User: What surface does this nanobody cover on its target, a glyoxylase I family protein from Caulobacter?
Target: MPASSSPLASVLGPSHIALEVADLERSLQFYTSVLGLEIFYDERQTATPPSIKGVVAGFAIELAQIQPPPAANGPTQVKPPAGAPCVAFTVEDAIGAHGRLRAAGVSVESAVKEVQGVKFFYVYDPDGYPMELIEFPPGARALADLRRYFDATPSV
Starting nanobody: QVQLVESGGGSVQAGGSLRLSCAASGYTDSLYSMGWFRQAPGKEREGVAALHVKLDVAYYADSVKGRFTVSLDNAKNTVYLQMNSLKPEDTALYYCAATDEPGWPNLDESDYNYWGQGTQVTVSA

Here is the predicted structure of the unmutated complex.
Amino acid sequence: MPASSSPLASVLGPSHIALEVADLERSLQFYTSVLGLEIFYDERQTATPPSIKGVVAGFAIELAQIQPPPAANGPTQVKPPAGAPCVAFTVEDAIGAHGRLRAAGVSVESAVKEVQGVKFFYVYDPDGYPMELIEFPPGARALADLRRYFDATPSV
Amino acid sequence: QVQLVESGGGSVQAGGSLRLSCAASGYTDSLYSMGWFRQAPGKEREGVAALHVKLDVAYYADSVKGRFTVSLDNAKNTVYLQMNSLKPEDTALYYCAATDEPGWPNLDESDYNYWGQGTQVTVSA
Repeated sequence: MPASSSPLASVLGPSHIALEVADLERSLQFYTSVLGLEIFYDERQTATPPSIKGVVAGFAIELAQIQPPPAANGPTQVKPPAGAPCVAFTVEDAIGAHGRLRAAGVSVESAVKEVQGVKFFYVYDPDGYPMELIEFPPGARALADLRRYFDATPSV
Repeated sequence: QVQLVESGGGSVQAGGSLRLSCAASGYTDSLYSMGWFRQAPGKEREGVAALHVKLDVAYYADSVKGRFTVSLDNAKNTVYLQMNSLKPEDTALYYCAATDEPGWPNLDESDYNYWGQGTQVTVSA
């Protein structure tokens, strides 16, 4: 038997998240304005389906036109089902970000939640995809950084 | 709570222009988006253009992109639809609509909860 418990896929790291969107131009407005998306590869004219690749703070996102495209009088939002996966982005100031987004009329949860010093809330993109904006305690910038605070010994 | 009144409809030859207005009154501070829908005879109502009244972000149906422009006059609580290069297939009853729900503009009729009575646009060949 192999002594190693190595994963079968030999993952090297995170690559990107991909979203199918009802309208690429509308989604670009949102991701650029709300999350600071910077396009690095524009395939709107060259890919099937049309797509855009960009980064938000160095993390890659692909936006792809849903296929088949919406009918002229049909729904203009994907509206993912409840329980759809959620991408999370680390922010410096969750309370400040929430206030600015809410004042601007972007779809956000009504309040910032706090659990064990982590502050977070959900924002919804033009298709209704949920995204978590999350602030960690000082010294942490991602969920995995919290590993050192979790003890292998159960608490009482 | 919110009333919407459209105006500016009429008859025009193909290639012409019209400008529709939608005046909002009542509790308008609660509004986040205003938009235009249209219904041609025998067809289902369809979205035309929508504008987020705080972010000044617009969304257009593919059939009108480049020809129609939606804009806001905040001082008058009035949304305009400038319609250029009109075609006979633009002939319809045009409705103003608004929502008090936040979110990016869309043309999904069920997301709009205030509606005007409509103004007729007729484009002759």

Expert: It covers a helical face of the target around R26, Q29, F30 and V34, a helix end and loop at A104 and G105, and another loop from P75 to K79. Numbering is sequential along each chain, rather than by an antibody scheme. Every structure and effect here is computed, and none is measured.

User: Each round modifies the incumbent, the best design so far. Explain what W104I, N106Y and L107H together do to binding.

Expert: They greatly impair predicted binding and are discarded. All sit in CDR3, where W104 lies against target R26, Q29, F30, V34 and P126, N106 touches Q77, and the L107 backbone hydrogen-bonds to T76. The variant has no reliable pose. Isoleucine probably covers too little of the tryptophan's patch, though the other changes may contribute.

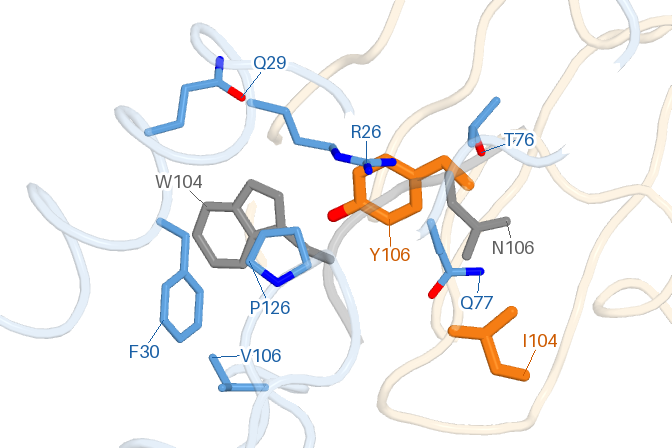
W104I and N106Y, overlaid on the earlier pose near target R26, F30 and Q77, with old side chains gray, new ones orange and target residues blue. Throughout, dashed lines are the polar contacts of just the one model drawn; the text goes by what most predictions agree on, which may be fewer bonds.

User: Does the D108Y variant still hold onto the target as well as before?

Expert: No, it is predicted to hold on far less well. D108, in CDR3, rests against target P75 and hydrogen-bonds to T76 and Q77. A bulky tyrosine probably cannot replace that compact polar fit, and no dependable pose emerges. D108 stays.

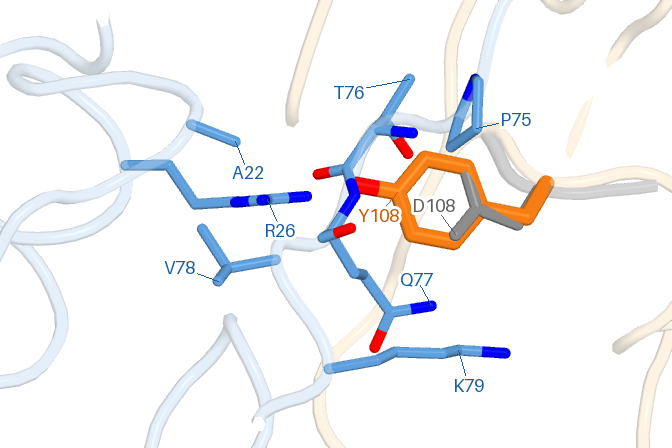
D108Y, overlaid on the earlier pose beside target P75, T76 and Q77.

User: Weaker or stronger: the binder with H52N, W104Y and S110D?

Expert: Much weaker in the prediction, so none is kept. H52, in CDR2, hydrogen-bonds to the backbone of target G105, while S110, in CDR3, has no lasting contact. Tyrosine offers a smaller, more polar ring than W104, but the new placement is uncertain and the causes cannot be separated.

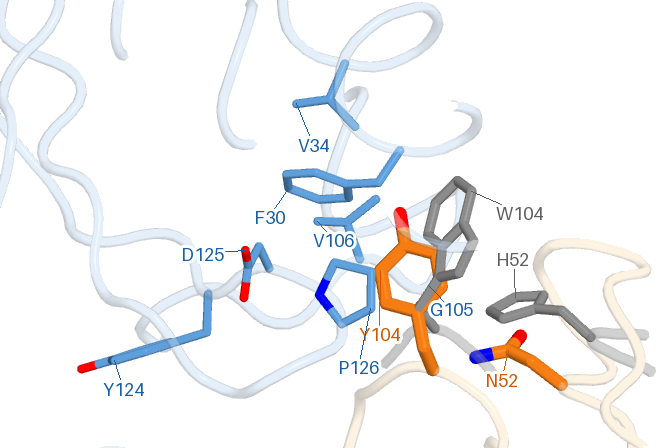
W104Y and H52N near target F30, V34, G105 and P126.

User: Does L107I make this a weaker binder?

Expert: No, a stronger one by prediction, and it becomes the incumbent. Position 107 gives up its backbone hydrogen bond to target T76 and now only grazes it. Binder P105 loses its bond to R26, and framework E46 leaves N73. These losses don't explain the gain.

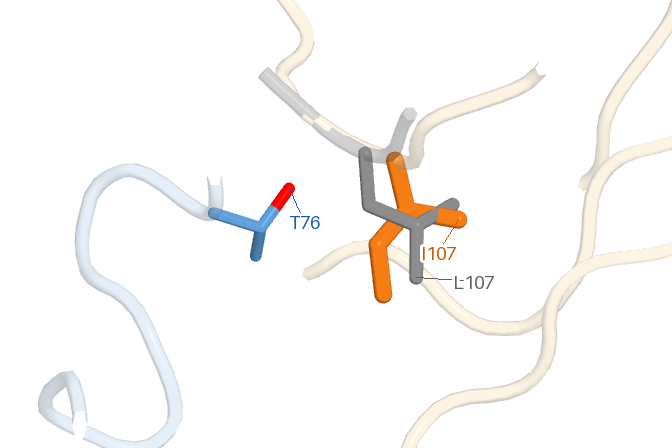
L107I beside target T76.

User: Explain what H52N, P102I and N106S do.

Expert: They sharply reduce predicted binding, and the incumbent stands. Binder H52 and CDR3's P102 both touch target G105, while N106 touches Q77. Disturbing both sides of the G105 contact could be costly, but the variant cannot be placed well enough to tell.

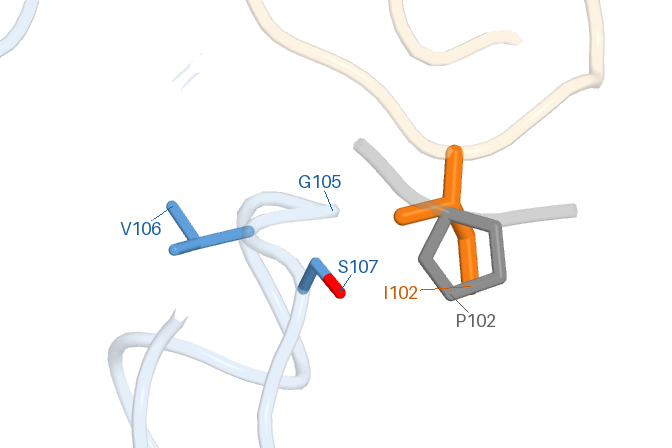
P102I near target G105, V106 and S107.

User: With A58L, G103P and D111E, does it hold on as well?

Expert: No, the modelled hold is far poorer, so these are dropped. A58, in CDR2, skims target Q29. In CDR3, G103 bonds backbone to backbone with G105, and D111 hydrogen-bonds to Q77 and forms a salt bridge with K79. No clear pose remains. Proline is a suspect, since it restricts the backbone and lacks an amide hydrogen, but it is not tested alone.

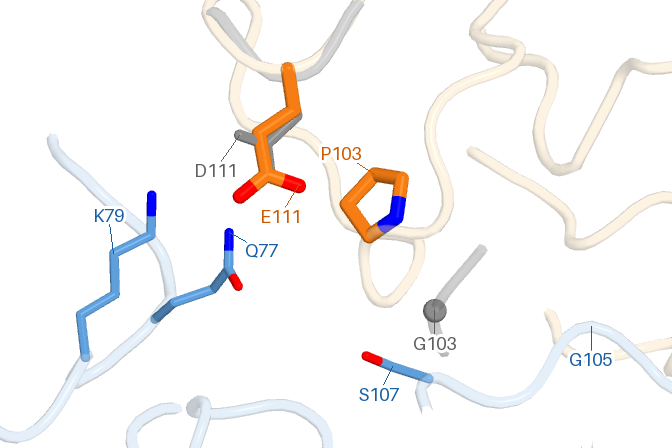
G103P and D111E, overlaid on the earlier pose near target G105, Q77 and K79.

User: Weaker or stronger with H52N alone?

Expert: Far weaker, as computed, so H52 stays. Histidine lies against target G105 and bonds to its backbone, whereas asparagine bonds to the A104 backbone instead. Binder N106 also loses Q77. The smaller side chain may leave G105 less well supported in this design.

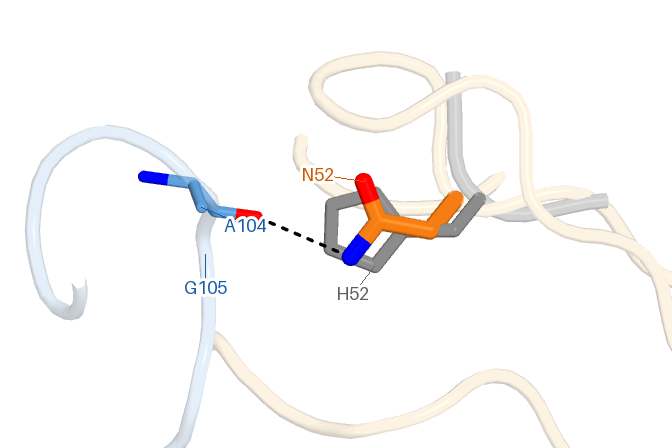
H52N beside target A104 and G105.

User: Do L55M, I107N and D108S weaken it?

Expert: Yes, predicted binding falls steeply, and they are set aside. L55, in CDR2, touches target A104, I107 brushes T76, and D108 bonds to T76 and Q77. Serine is shorter and uncharged, so it might miss those partners, but with no trustworthy pose the blame is unresolved.

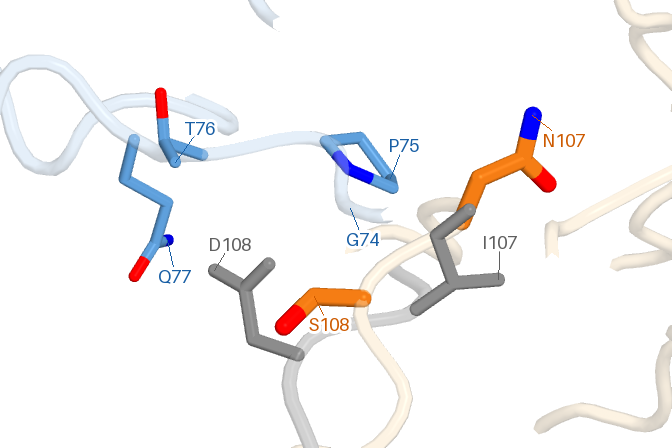
D108S and I107N near target P75, T76 and Q77.

User: Explain the effect of P102I by itself.

Expert: It badly impairs predicted binding and is not kept. Proline rests on target G105 and may steady CDR3 for the neighboring G103 backbone bond. The isoleucine variant settles into no convincing pose, so that reason is tentative and applies only to this incumbent.

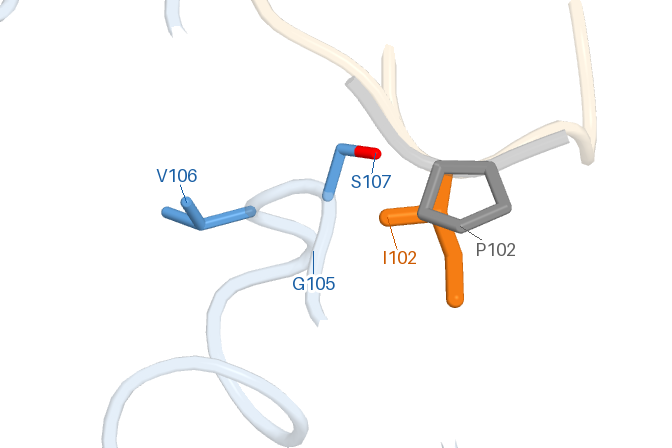
P102I beside target G105, V106 and S107.

User: Does a variant with Y32L, P102I and I107Y hold on as well?

Expert: Yes, and even better in the prediction, so all three carry forward. L32, in CDR1, touches target G105 as the tyrosine does. I102 keeps G105 and also reaches S107, and position 107 trades a light touch on T76 for one on D23. CDR2 shifts too: H52 moves its bond and packing from G105 to A104, K54 leaves A104, and the A58 backbone bonds to Q29.

Since P102I alone does poorly, its companions seem to alter what fits. Perhaps the smaller L32 makes room, but no single change can take the credit.

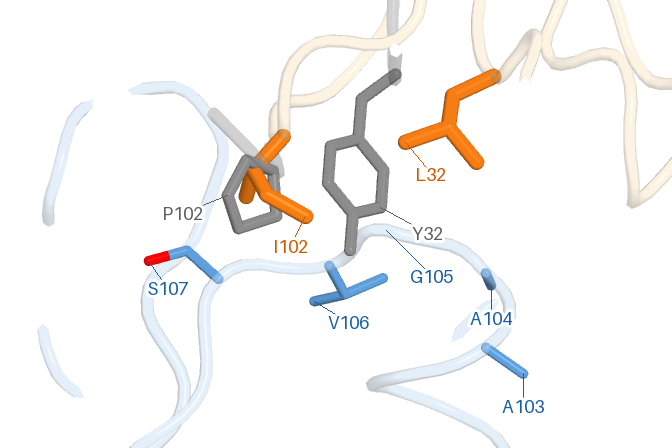
P102I and Y32L near target A104, G105 and S107.

User: Weaker or stronger with L55I, A58G and D108T?

Expert: The prediction is much weaker, and the incumbent remains. Binder L55 now just brushes target S33, the A58 backbone bonds to Q29, and D108 has no consistent partner. The variant's pose is unresolved. Glycine might loosen CDR2, but these sparse contacts explain little.

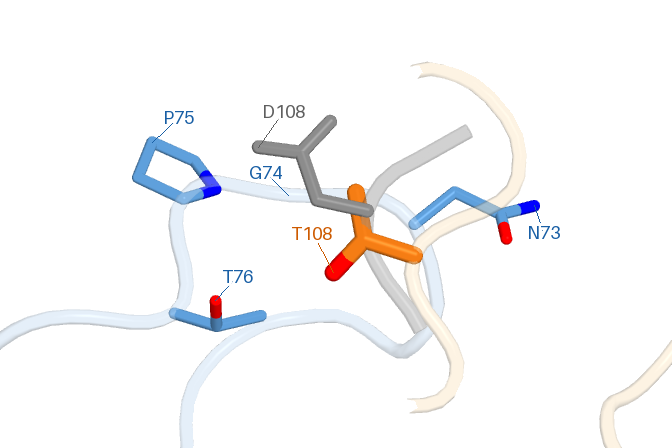
D108T near target N73, G74, P75 and T76.

User: Does H52N weaken the present incumbent?

Expert: No, it is predicted to strengthen it, and it is kept. Asparagine retains histidine's hydrogen bond to the target A104 backbone, while binder K54 and L55 come to rest on A104. Earlier, this change costs the contact with G105. Here the bond already goes to A104, and a smaller side chain plausibly lets CDR2 draw closer.

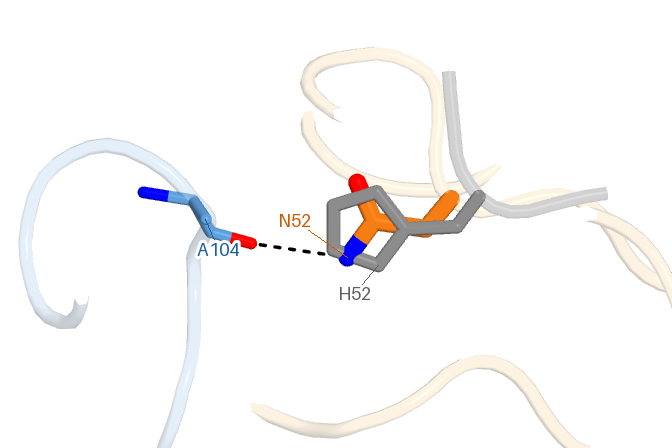
H52N beside target A104.

User: Explain what Y107L does.

Expert: It severely impairs modelled binding, so Y107 stays. Either residue only grazes target D23, but other contacts move: binder I102 loses G105 and S107, and in CDR2, V57 loses Q29 as Y59 gains it. Position 107 may therefore matter indirectly, through how CDR3 sits.

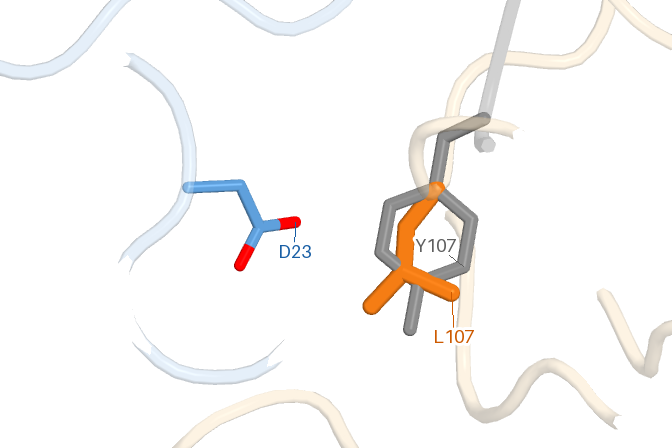
Y107L beside target D23.

User: With N52V, I102S and D108K, does it hold on as well?

Expert: No, it is expected to hold far less well, and these are rejected. Valine's side chain cannot make N52's bond to target A104, serine offers less surface than I102 to G105 and S107, and lysine reverses the charge of D108, which skims T76. Any could matter, and no firm pose is available to distinguish them.

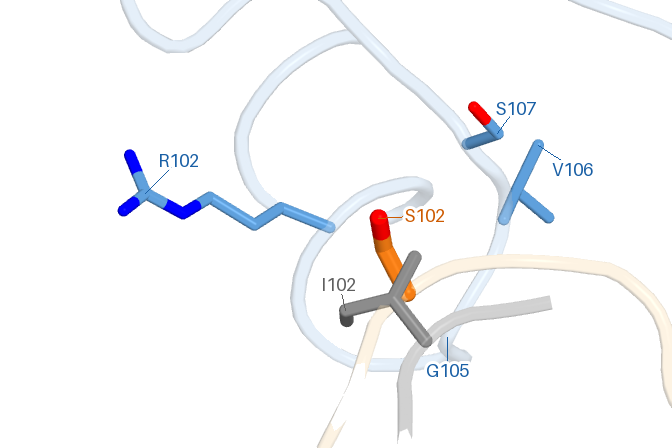
I102S near target R102, G105, V106 and S107.

User: Weaker or stronger with K54W, I102Y and Y107F?

Expert: Much weaker by prediction, so they are left behind. W54 adds target A103 to the A104 contact, and Y102 keeps G105 but swaps S107 for R102. F107 leaves D23, touches P75 and bonds backbone to backbone with G74. Meanwhile binder V57 loses Q29, and framework K65 no longer lies against E25. The new rings may gain contacts by pulling the binder away from the helical face.

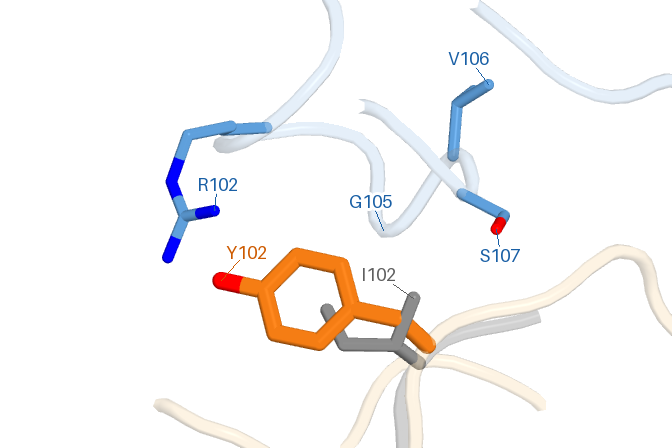
I102Y near target R102, G105, V106 and S107.

User: Does L32F make it a weaker binder?

Expert: No, predicted binding is essentially unchanged, and the incumbent keeps L32. Phenylalanine touches target A104 as well as G105, with no evident benefit. A ring fits here, which casts doubt on size alone explaining any role of Y32L.

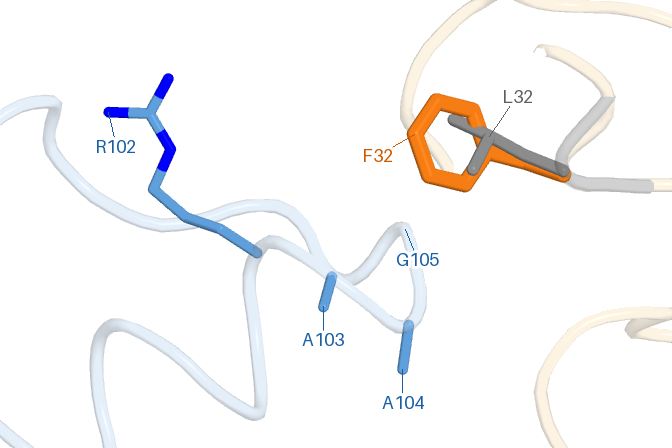
L32F beside target A104 and G105.

User: Explain what W104V does.

Expert: It drastically impairs predicted binding, so W104 stays. The tryptophan spans target R26, Q29, F30, S33, V34, V106 and P126, and the valine variant has no credible pose. This change comes alone, which supports the inference that the patch needs a large ring and that a small hydrophobic side chain is not enough.

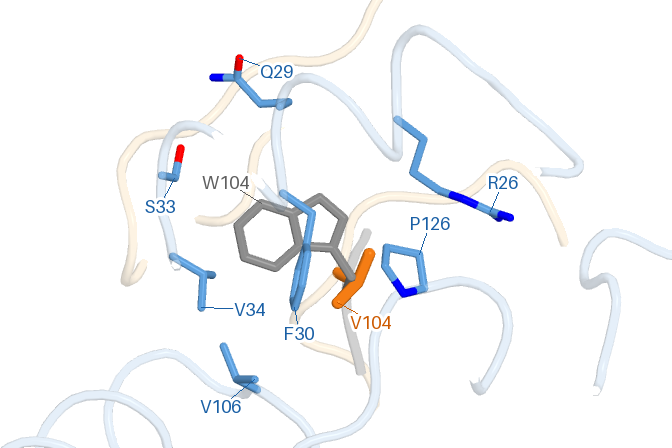
W104V, overlaid on the earlier pose among target R26, Q29, F30, V34 and P126.

User: Which design comes out best, and what does this target want?

Expert: The best carries Y32L, H52N, P102I and L107Y relative to the start. Its predicted binding is far better, and its interface is modelled with confidence.
Final nanobody: QVQLVESGGGSVQAGGSLRLSCAASGYTDSLLSMGWFRQAPGKEREGVAALNVKLDVAYYADSVKGRFTVSLDNAKNTVYLQMNSLKPEDTALYYCAATDEIGWPNYDESDYNYWGQGTQVTVSA

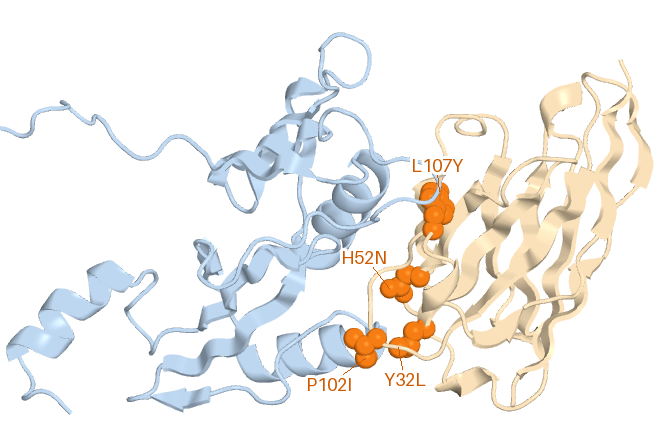
The whole final complex, with the target pale blue, the binder pale orange and side chains that differ from the start as orange spheres.

The predictions favor tryptophan at binder position 104, against the target patch around F30, V34 and P126. Beside it, they favor G103 bonding to the G105 backbone, with nonpolar I102 over G105 and S107, and leucine or phenylalanine at 32. In CDR2, they favor a compact hydrogen-bonding asparagine at 52 for the target A104 backbone, with K54 and L55 resting on A104. Binder V57 and Y59 cover the helix at Q29, E25 and R26, and framework K65 forms a salt bridge with E25, despite like charges nearby between binder D62 and target E25, and between K65 and target R44.

They also favor tyrosine over leucine at 107 in this design, and keeping D108, since every variant replacing it fares poorly, although neither ends up as a main contact. They argue against shrinking W104, against adding bulky rings merely to gain contacts, and against assuming a change transfers between designs: I102 and N52 are favored only alongside the other retained changes.